The target is a bacterial serine/threonine protein phosphatase.

Target sequence: MLQVKDTLRATVHLSFDGRVCKTYHGPDAPQRFAQEVKILRHLEARGCNFVPKLLEADAEKLRIVTTNCGSRVEHLDAERTKSLFAELEPFGVRHDDPDMRNVTYRQKDGRFCIIDFEFATLLPDAGDSVHDRP

Starting binder sequence: QSILDIFYERMEKLGMPEKYRDIHYQEFKYDVEDFERDNPDASEEDYKKLREYLEKLFDLIAEDFEEWKAKQ

This is the structural model for those sequences.
């Protein structure tokens, strides 16, 4: 059976208390849930403020709750998109799905944000440990 | 009548405020657009799966709305 592409593998909605709820379904759902949780915690620990903050993680329901990073952008040129996703690299993350649909605009502070880290990769320690400052 | 309009009318019948109906309508619209972009050769059966997905999403939103209303 051919897998339906990413659209139907998670439900996402804005809850009425202003938080984002995402529930993972289908093939590899536990792995996709775990990867998102891992990456979001990693980014928060390093002070990345242009991604969702993880507020709740429920491994039984495969559900996360995060802060709201605003609405998806309608237009962003390819060079700007690439540049935005590259901003994750100093934080030790490569997104691996650098599509404009994963870019939002947070009106509260005017920041373009990046969402959806289920395919993201932690970069090798060369960029993390070699340039540490005392 | 489009499927998106059907869900919007259902939100209205639940008494959902316009601000939230507009937000969830846009969420559904993006899901449809993403599905079509990712599946340019989608069959009738694939669109049936999309419909079932959207129905499940609506049920989650409706449940969340009713819980929120009960706490107001």
């Amino acid at each position: 059976m051919l897998q339906v592409k990413d659209t139907l593998r998670a439900t996402v909605h804005l809850s009425f208390d202003g938080r984002v709820c995402k529930t993972y379904h289908g093939p590899d759902a536990p792995q996709r849930f775990a990867q998102e949780v891992k990456i979001l915690r990693h980014l928060e620990a390093r002070g990345c403020n242009f991604v969702p903050k993880l507020l709740e993680a429920d491994a039984e329901k495969l559900r996360i709750v995060t802060t709201n990073c605003g609405s998806r952008v309608e237009h962003l040129d390819a060079e700007r998109t690439k540049s935005l996703f590259a901003e994750l690299e100093p934080f030790g993350v490569r997104h691996d799905d650098p599509d404009m649909r994963n870019v939002t605009y947070r009106q509260k502070d005017g920041r373009f944000c990046i969402i959806d880290f289920e395919f993201a990769t932690l970069l090798p320690d060369a960029g993390d440990s070699v340039h540490d400052r005392p | 009548q489009s499927i998106l309009d059907i869900f919007y009318e259902r939100m209205e019948k639940l008494g959902m405020p316009e601000k939230y109906r507009d937000i969830h309508y846009q969420e559904f619209k993006y899901d449809v657009e993403d599905f079509e972009r990712d599946n340019p050769d989608a069959s009738e059966e694939d669109y049936k799966k999309l419909r079932e997905y959207l129905e499940k999403l609506f049920d989650l939103i409706a449940e969340d709305f009713e819980e929120w209303k009960a706490k107001q």

All structures and effects on binding described here are a prediction model's best guesses, not measurements.

The first trial puts Y20I, D38Q, Y53W and L57F into the starting binder, and its predicted binding is judged far worse. In the starting complex, binder Tyr20 rests on target Phe16, Asp38 pairs with target Arg101, and Tyr53 lies across target Leu8, Ala10 and Thr11. The variant has no reliable placement, so I can only suspect the lost charge, or crowding from larger rings at 53 and 57. The starting sequence remains the working design.

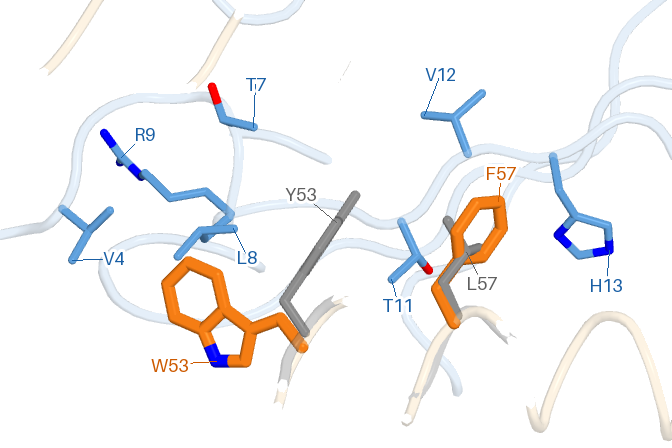
Y53W and L57F laid onto the earlier pose near target Leu8, Thr11 and His13, with old side chains gray, new ones orange and target residues blue. Dashes in these pictures mark polar contacts in a single prediction; the text goes by what most predictions agree on, which may be fewer bonds.

The second trial combines I23M, D31P, R37K and F65Y, and is predicted to perform on par with the working design. Binder Met23 touches target Leu14 as the isoleucine did, and Tyr65 keeps a ring on target Phe16. Binder Lys37 still holds a positive charge beside target Arg101. The hydrogen bond from binder Tyr30 to target Glu74 disappears, but the similar replacements probably preserve enough of the interface. None is kept.

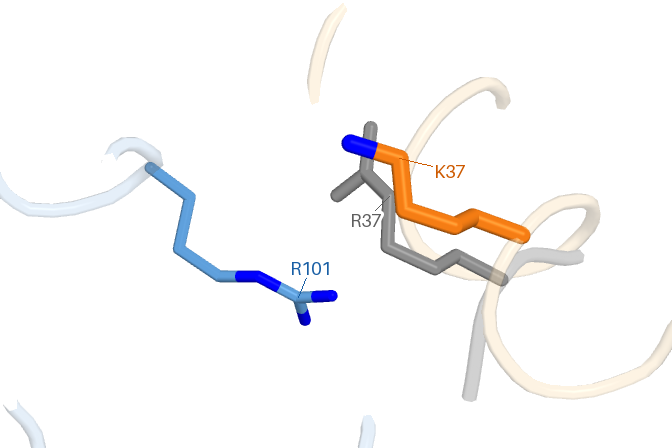
R37K beside target Arg101.

With E27P, D34N, F35V and W68L, the third trial is expected to bind far less tightly. Originally, binder Glu27 hydrogen-bonds to the backbone of target Leu14 and Asp34 pairs with target Arg72, while binder Phe35 and Trp68 cover target Leu8 and Phe16, respectively. No dependable complex emerges. The lost charges, the smaller hydrophobic side chains and a proline within helix 2 could all contribute.

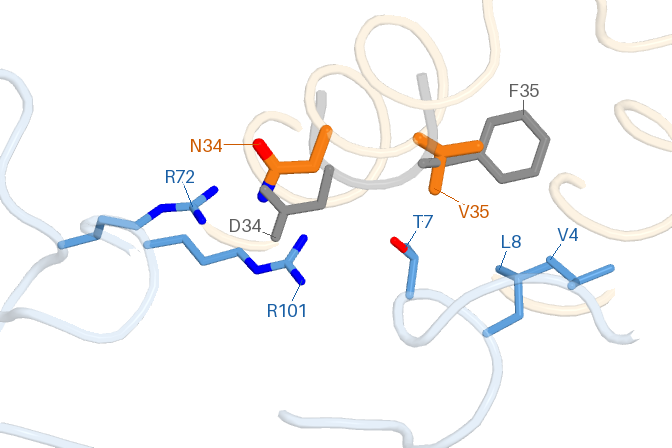
F35V and D34N laid onto the earlier pose near target Thr7, Leu8 and Arg72.

What E27N, Y30I, D31Q and Y53L do in the fourth trial is sharply reduce predicted binding. Binder Tyr30 had reached target Arg72 and Glu74, and binder Tyr53 had hydrogen-bonded to the backbone of target Ala10. Aliphatic side chains cannot make such polar contacts, and binder Asn27 may fall short of target Leu14. With the pose unresolved, these remain guesses.

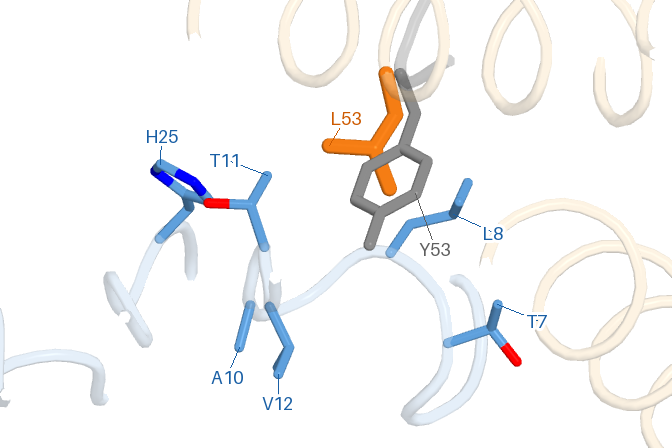
Y53L laid onto the earlier pose among target Leu8, Ala10, Thr11 and His25.

The fifth trial compares Y30R, F35D, R37N and F65Y with the working design, and computed binding is far worse. Again the binder has no trustworthy position. I would expect binder Asp35 to suit target Leu8 poorly after phenylalanine, and binder Arg30 to repel target Arg72, where the tyrosine had rested.

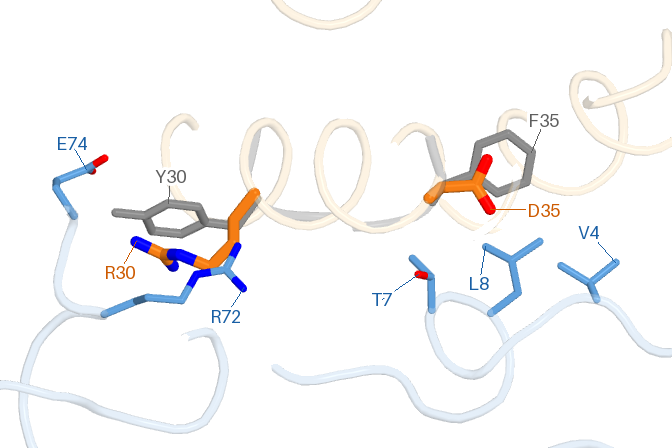
F35D and Y30R laid onto the earlier pose near target Leu8, Arg72 and Glu74.

In the sixth trial, the M16I, Y20D, D31Q and F65Y variant is predicted to perform better against the target. Binder positions 16, 20 and 65 touch target Phe16 both before and after, and Gln31 only grazes target Thr7, as the aspartate did. Binder Trp68 gains a contact with target Asp17. The fit around this target loop may be improved, but the contacts say little about why, and no single mutation can take the credit. All four enter the working design.

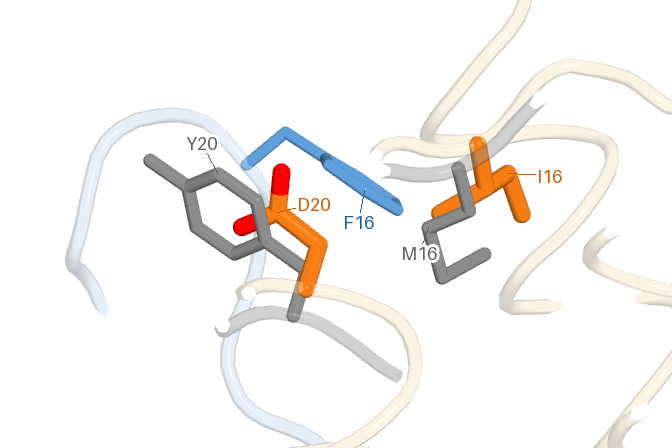
M16I and Y20D around target Phe16.

The seventh trial, E27S, D38R, N39K and Y53E, is expected to bind far less tightly than this new working design. No convincing pose results, so I reason from the old one. Binder Arg38 would face target Arg101 where aspartate formed a salt bridge, and binder Glu53 would put a charge where a ring covered target Leu8 and Ala10.

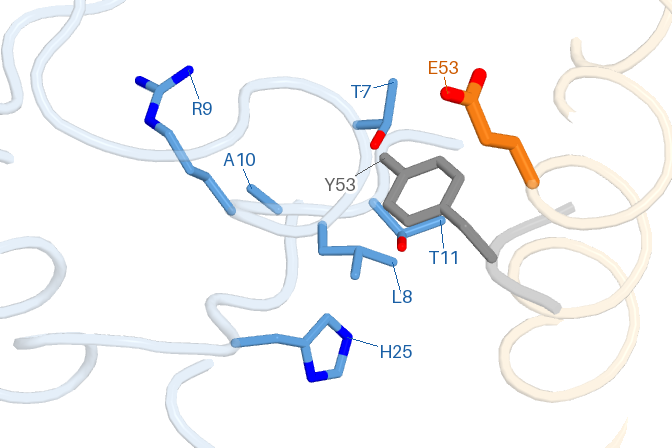
Y53E with target Leu8, Ala10, Thr11 and His25.

The effect of H24N alone, in the eighth trial, is a steep fall in predicted binding. Binder His24 sits against target His13 and Phe16 and hydrogen-bonds to the backbone of target Leu14. With asparagine, the binder cannot be placed reliably. An amide can still form hydrogen bonds, so the ring's reach and flat surface are plausibly what is missed.

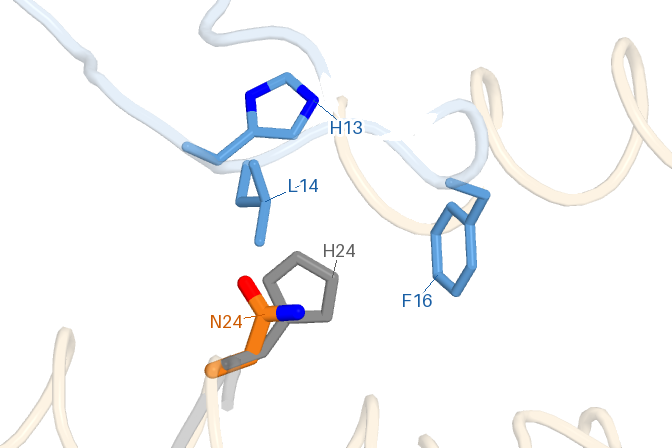
H24N laid onto the earlier pose beside target His13, Leu14 and Phe16.

The ninth trial makes E27D, D34Y, R37E and I61R, and its modelled binding is judged far worse. Glutamate at binder position 37 ought to relieve repulsion from target Arg72 and Arg101. But the binder also gives up the Asp34 salt bridge to target Arg72, and trades Ile61, which touched target His13 and Phe16, for a charged residue. The pose is uncertain, and any benefit of R37E stays hidden.

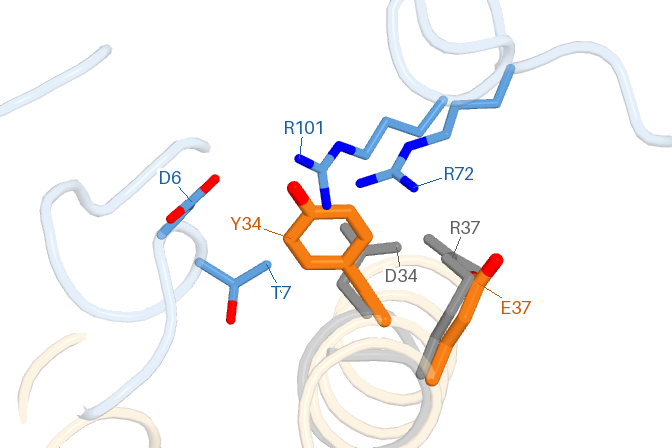
D34Y and R37E laid onto the earlier pose near target Thr7, Arg72 and Arg101.

D46K, the tenth trial, performs about as well as the working design in the prediction. Binder Asp46 touched target Leu2, whereas the lysine finds no lasting partner. Tolerance of a charge reversal suggests that this contact is peripheral. The aspartate stays.

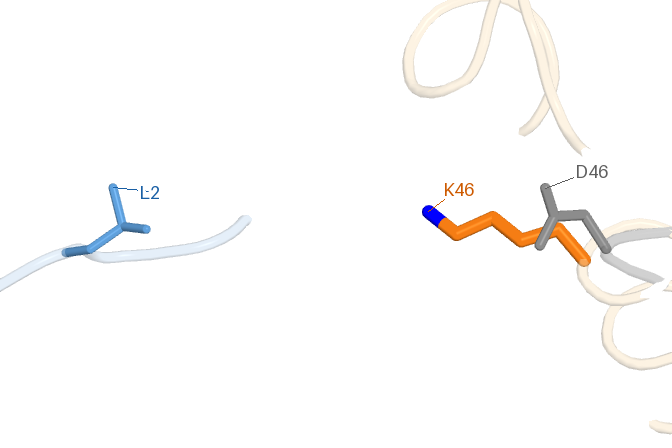
D46K near target Leu2.

The eleventh trial, with H24Q, Y30E, E67K and W68Y, is expected to bind far less tightly. Binder Gln24 keeps the hydrogen bond to target Leu14 but leaves target His13, and binder Glu30 loses the tyrosine's contact with target Arg72. Binder Tyr68 lacks the tryptophan's hydrogen bond to the backbone of target Phe16, while Lys67 brings a positive charge near target Arg63. Binder Ile23 and Glu27 also let go of the target strand, so the damage is probably shared.

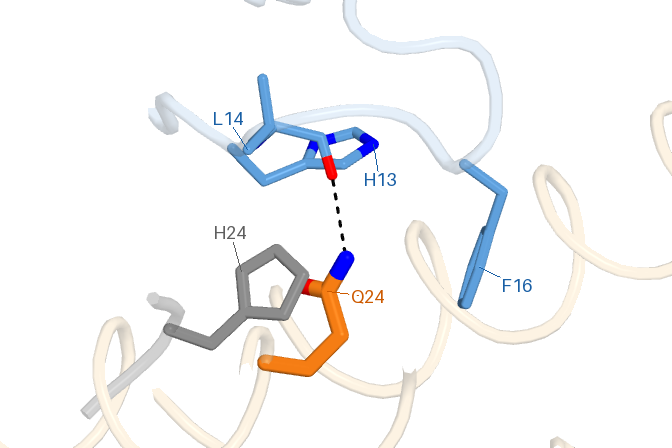
H24Q beside target His13, Leu14 and Phe16.

What D38N does in the twelfth trial is greatly reduce predicted binding. Binder Asp38 lay against target Lys5 and formed a salt bridge with target Arg101, and asparagine holds neither. Binder Asp34, Phe35 and Ile61 also lose target Arg72, Leu8 and His13, respectively. Since the mutation removes charge while hardly changing shape, I infer that this salt bridge helps seat the wider interface.

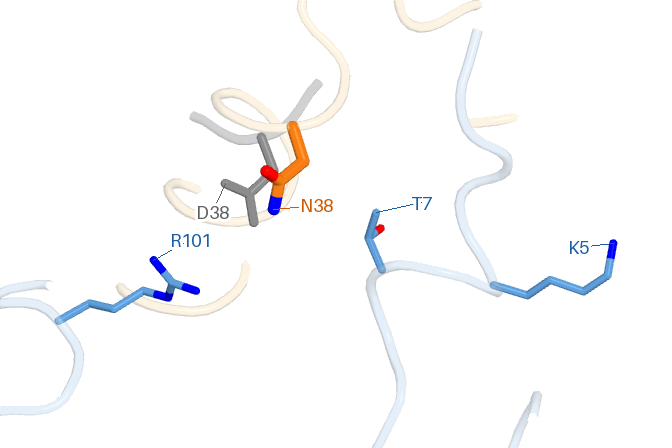
D38N with target Lys5, Thr7 and Arg101.

The thirteenth trial sets K56Y against the working design, and computed binding is roughly equivalent. Binder Lys56 only brushed target Thr11 and His25, while the tyrosine settles onto Thr11, and binder Tyr30 gains a hydrogen bond to the backbone of target Arg72. However, binder Ile23 and Glu27 come away from the target strand around Leu14. Gains and losses may cancel, and the mutation is dropped.

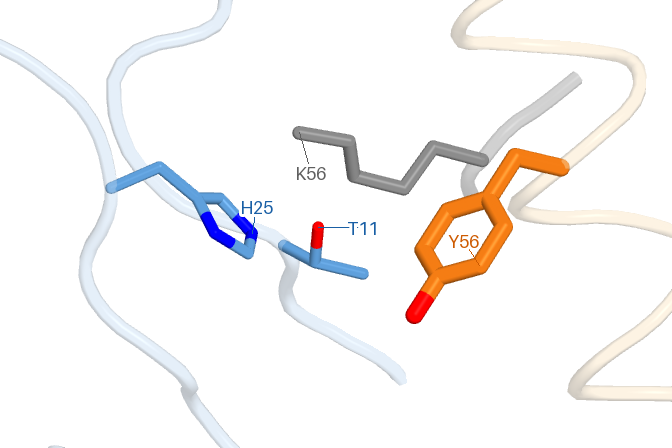
K56Y beside target Thr11 and His25.

With F35Y, E45F, D46N and Y65S, the fourteenth trial is predicted to perform far worse. Binder Tyr35 keeps target Leu8 and, along with Phe45, picks up target Asp6, while binder Ser65 still touches target Phe16. Yet the whole binder moves, taking its Asp20 off target Phe16 and its Glu27 off target His13 and Leu14. Losing the ring at 65 could loosen one end, or the new contacts could favor a poorer position.

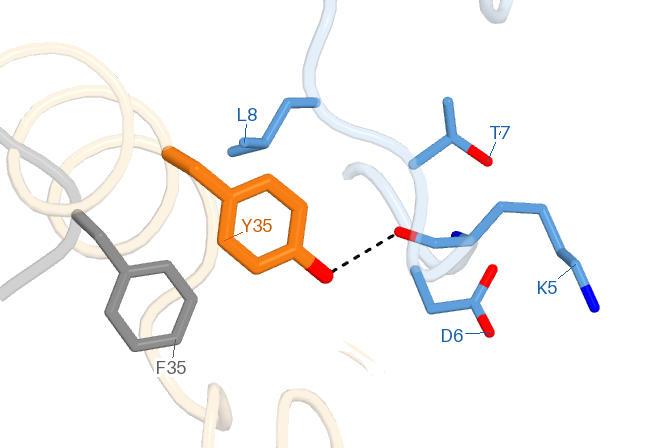
F35Y with target Lys5, Asp6, Thr7 and Leu8.

Taken alone in the fifteenth trial, H24F is expected to make the binder hold far less tightly. No credible pose is found. Phenylalanine offers a ring to target His13 and Phe16, but it is bulkier than histidine and cannot hydrogen-bond to the backbone of target Leu14. Together with the asparagine and glutamine variants, this suggests a site that prefers a compact, polar ring.

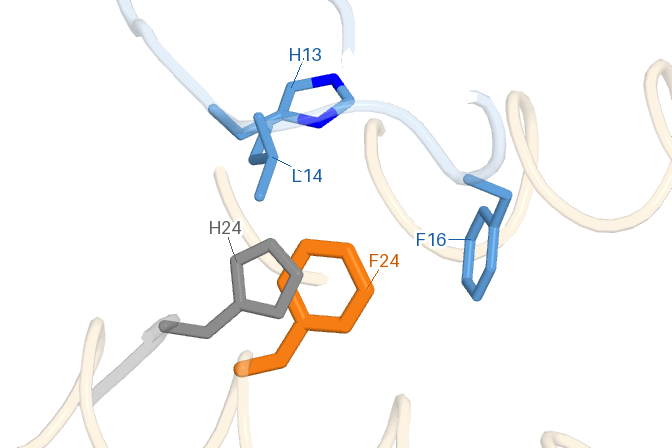
H24F laid onto the earlier pose beside target His13, Leu14 and Phe16.

What Y53M does in the sixteenth trial is boost predicted binding. Binder Met53 keeps the tyrosine's packing against target Leu8, Thr11 and His25 but gives up its hydrogen bonds to the backbone of target Thr7 and Ala10. Binder Gln31 now bonds to that Ala10 backbone, while binder Leu60 leaves target Thr11. Flexible methionine may fit this surface more easily and let the glutamine take over the polar role. Tryptophan, leucine and glutamate were only tried here alongside other mutations, so their own effects are unknown. Y53M is kept.

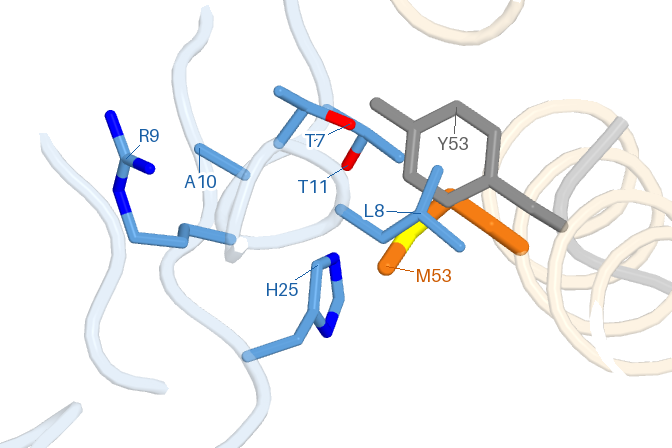
Y53M among target Thr7, Leu8, Ala10, Thr11 and His25.

The best design overall carries M16I, Y20D, D31Q, Y53M and F65Y. Its predicted binding is far better than the starting binder's, and its interface is modelled with confidence.

Final binder sequence: QSILDIFYERMEKLGIPEKDRDIHYQEFKYQVEDFERDNPDASEEDYKKLREMLEKLFDLIAEDYEEWKAKQ

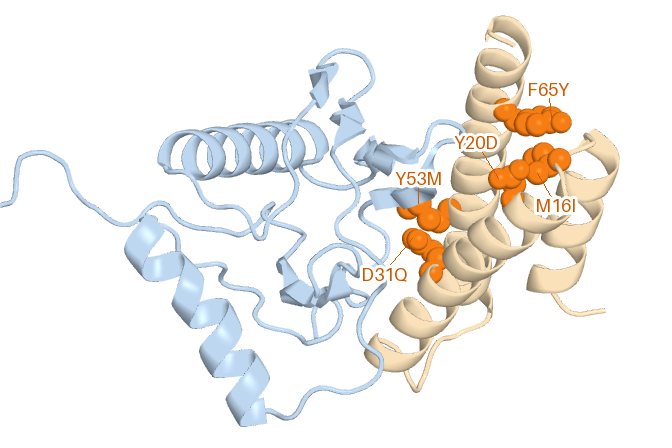
The final complex, with the target pale blue, the binder pale orange and side chains that differ from the start as orange spheres.

The predictions favor a binder that lays helices 2 and 3 along the target strand from Ala10 to Ser15 and grips the loops at both ends. At one end, binder Ile16, Asp20, Ile61, Asp64, Tyr65 and Trp68 surround target Phe16, with Asp64 and Trp68 also bonding to its backbone. Hydrophobic or aromatic side chains at 16, 61, 65 and 68 look safest, although none was tested alone. In the middle, binder position 24 favors histidine, which in the final model retains its packing on target His13 and Phe16, though not its hydrogen bond. Binder Glu27 and Gln31 supply polar groups to the strand's backbone.

At the other end, the predictions favor hydrophobic cover for target Leu8 from binder Phe35 and Met53, and acids at binder positions 34 and especially 38 to meet target Arg72 and Arg101. Binder positions 46 and 56 appear more forgiving. The models argue most clearly against replacing binder His24 or neutralizing Asp38 and, less directly, against putting charges at 35, 53 or 61 or stripping away the rings at 65 and 68.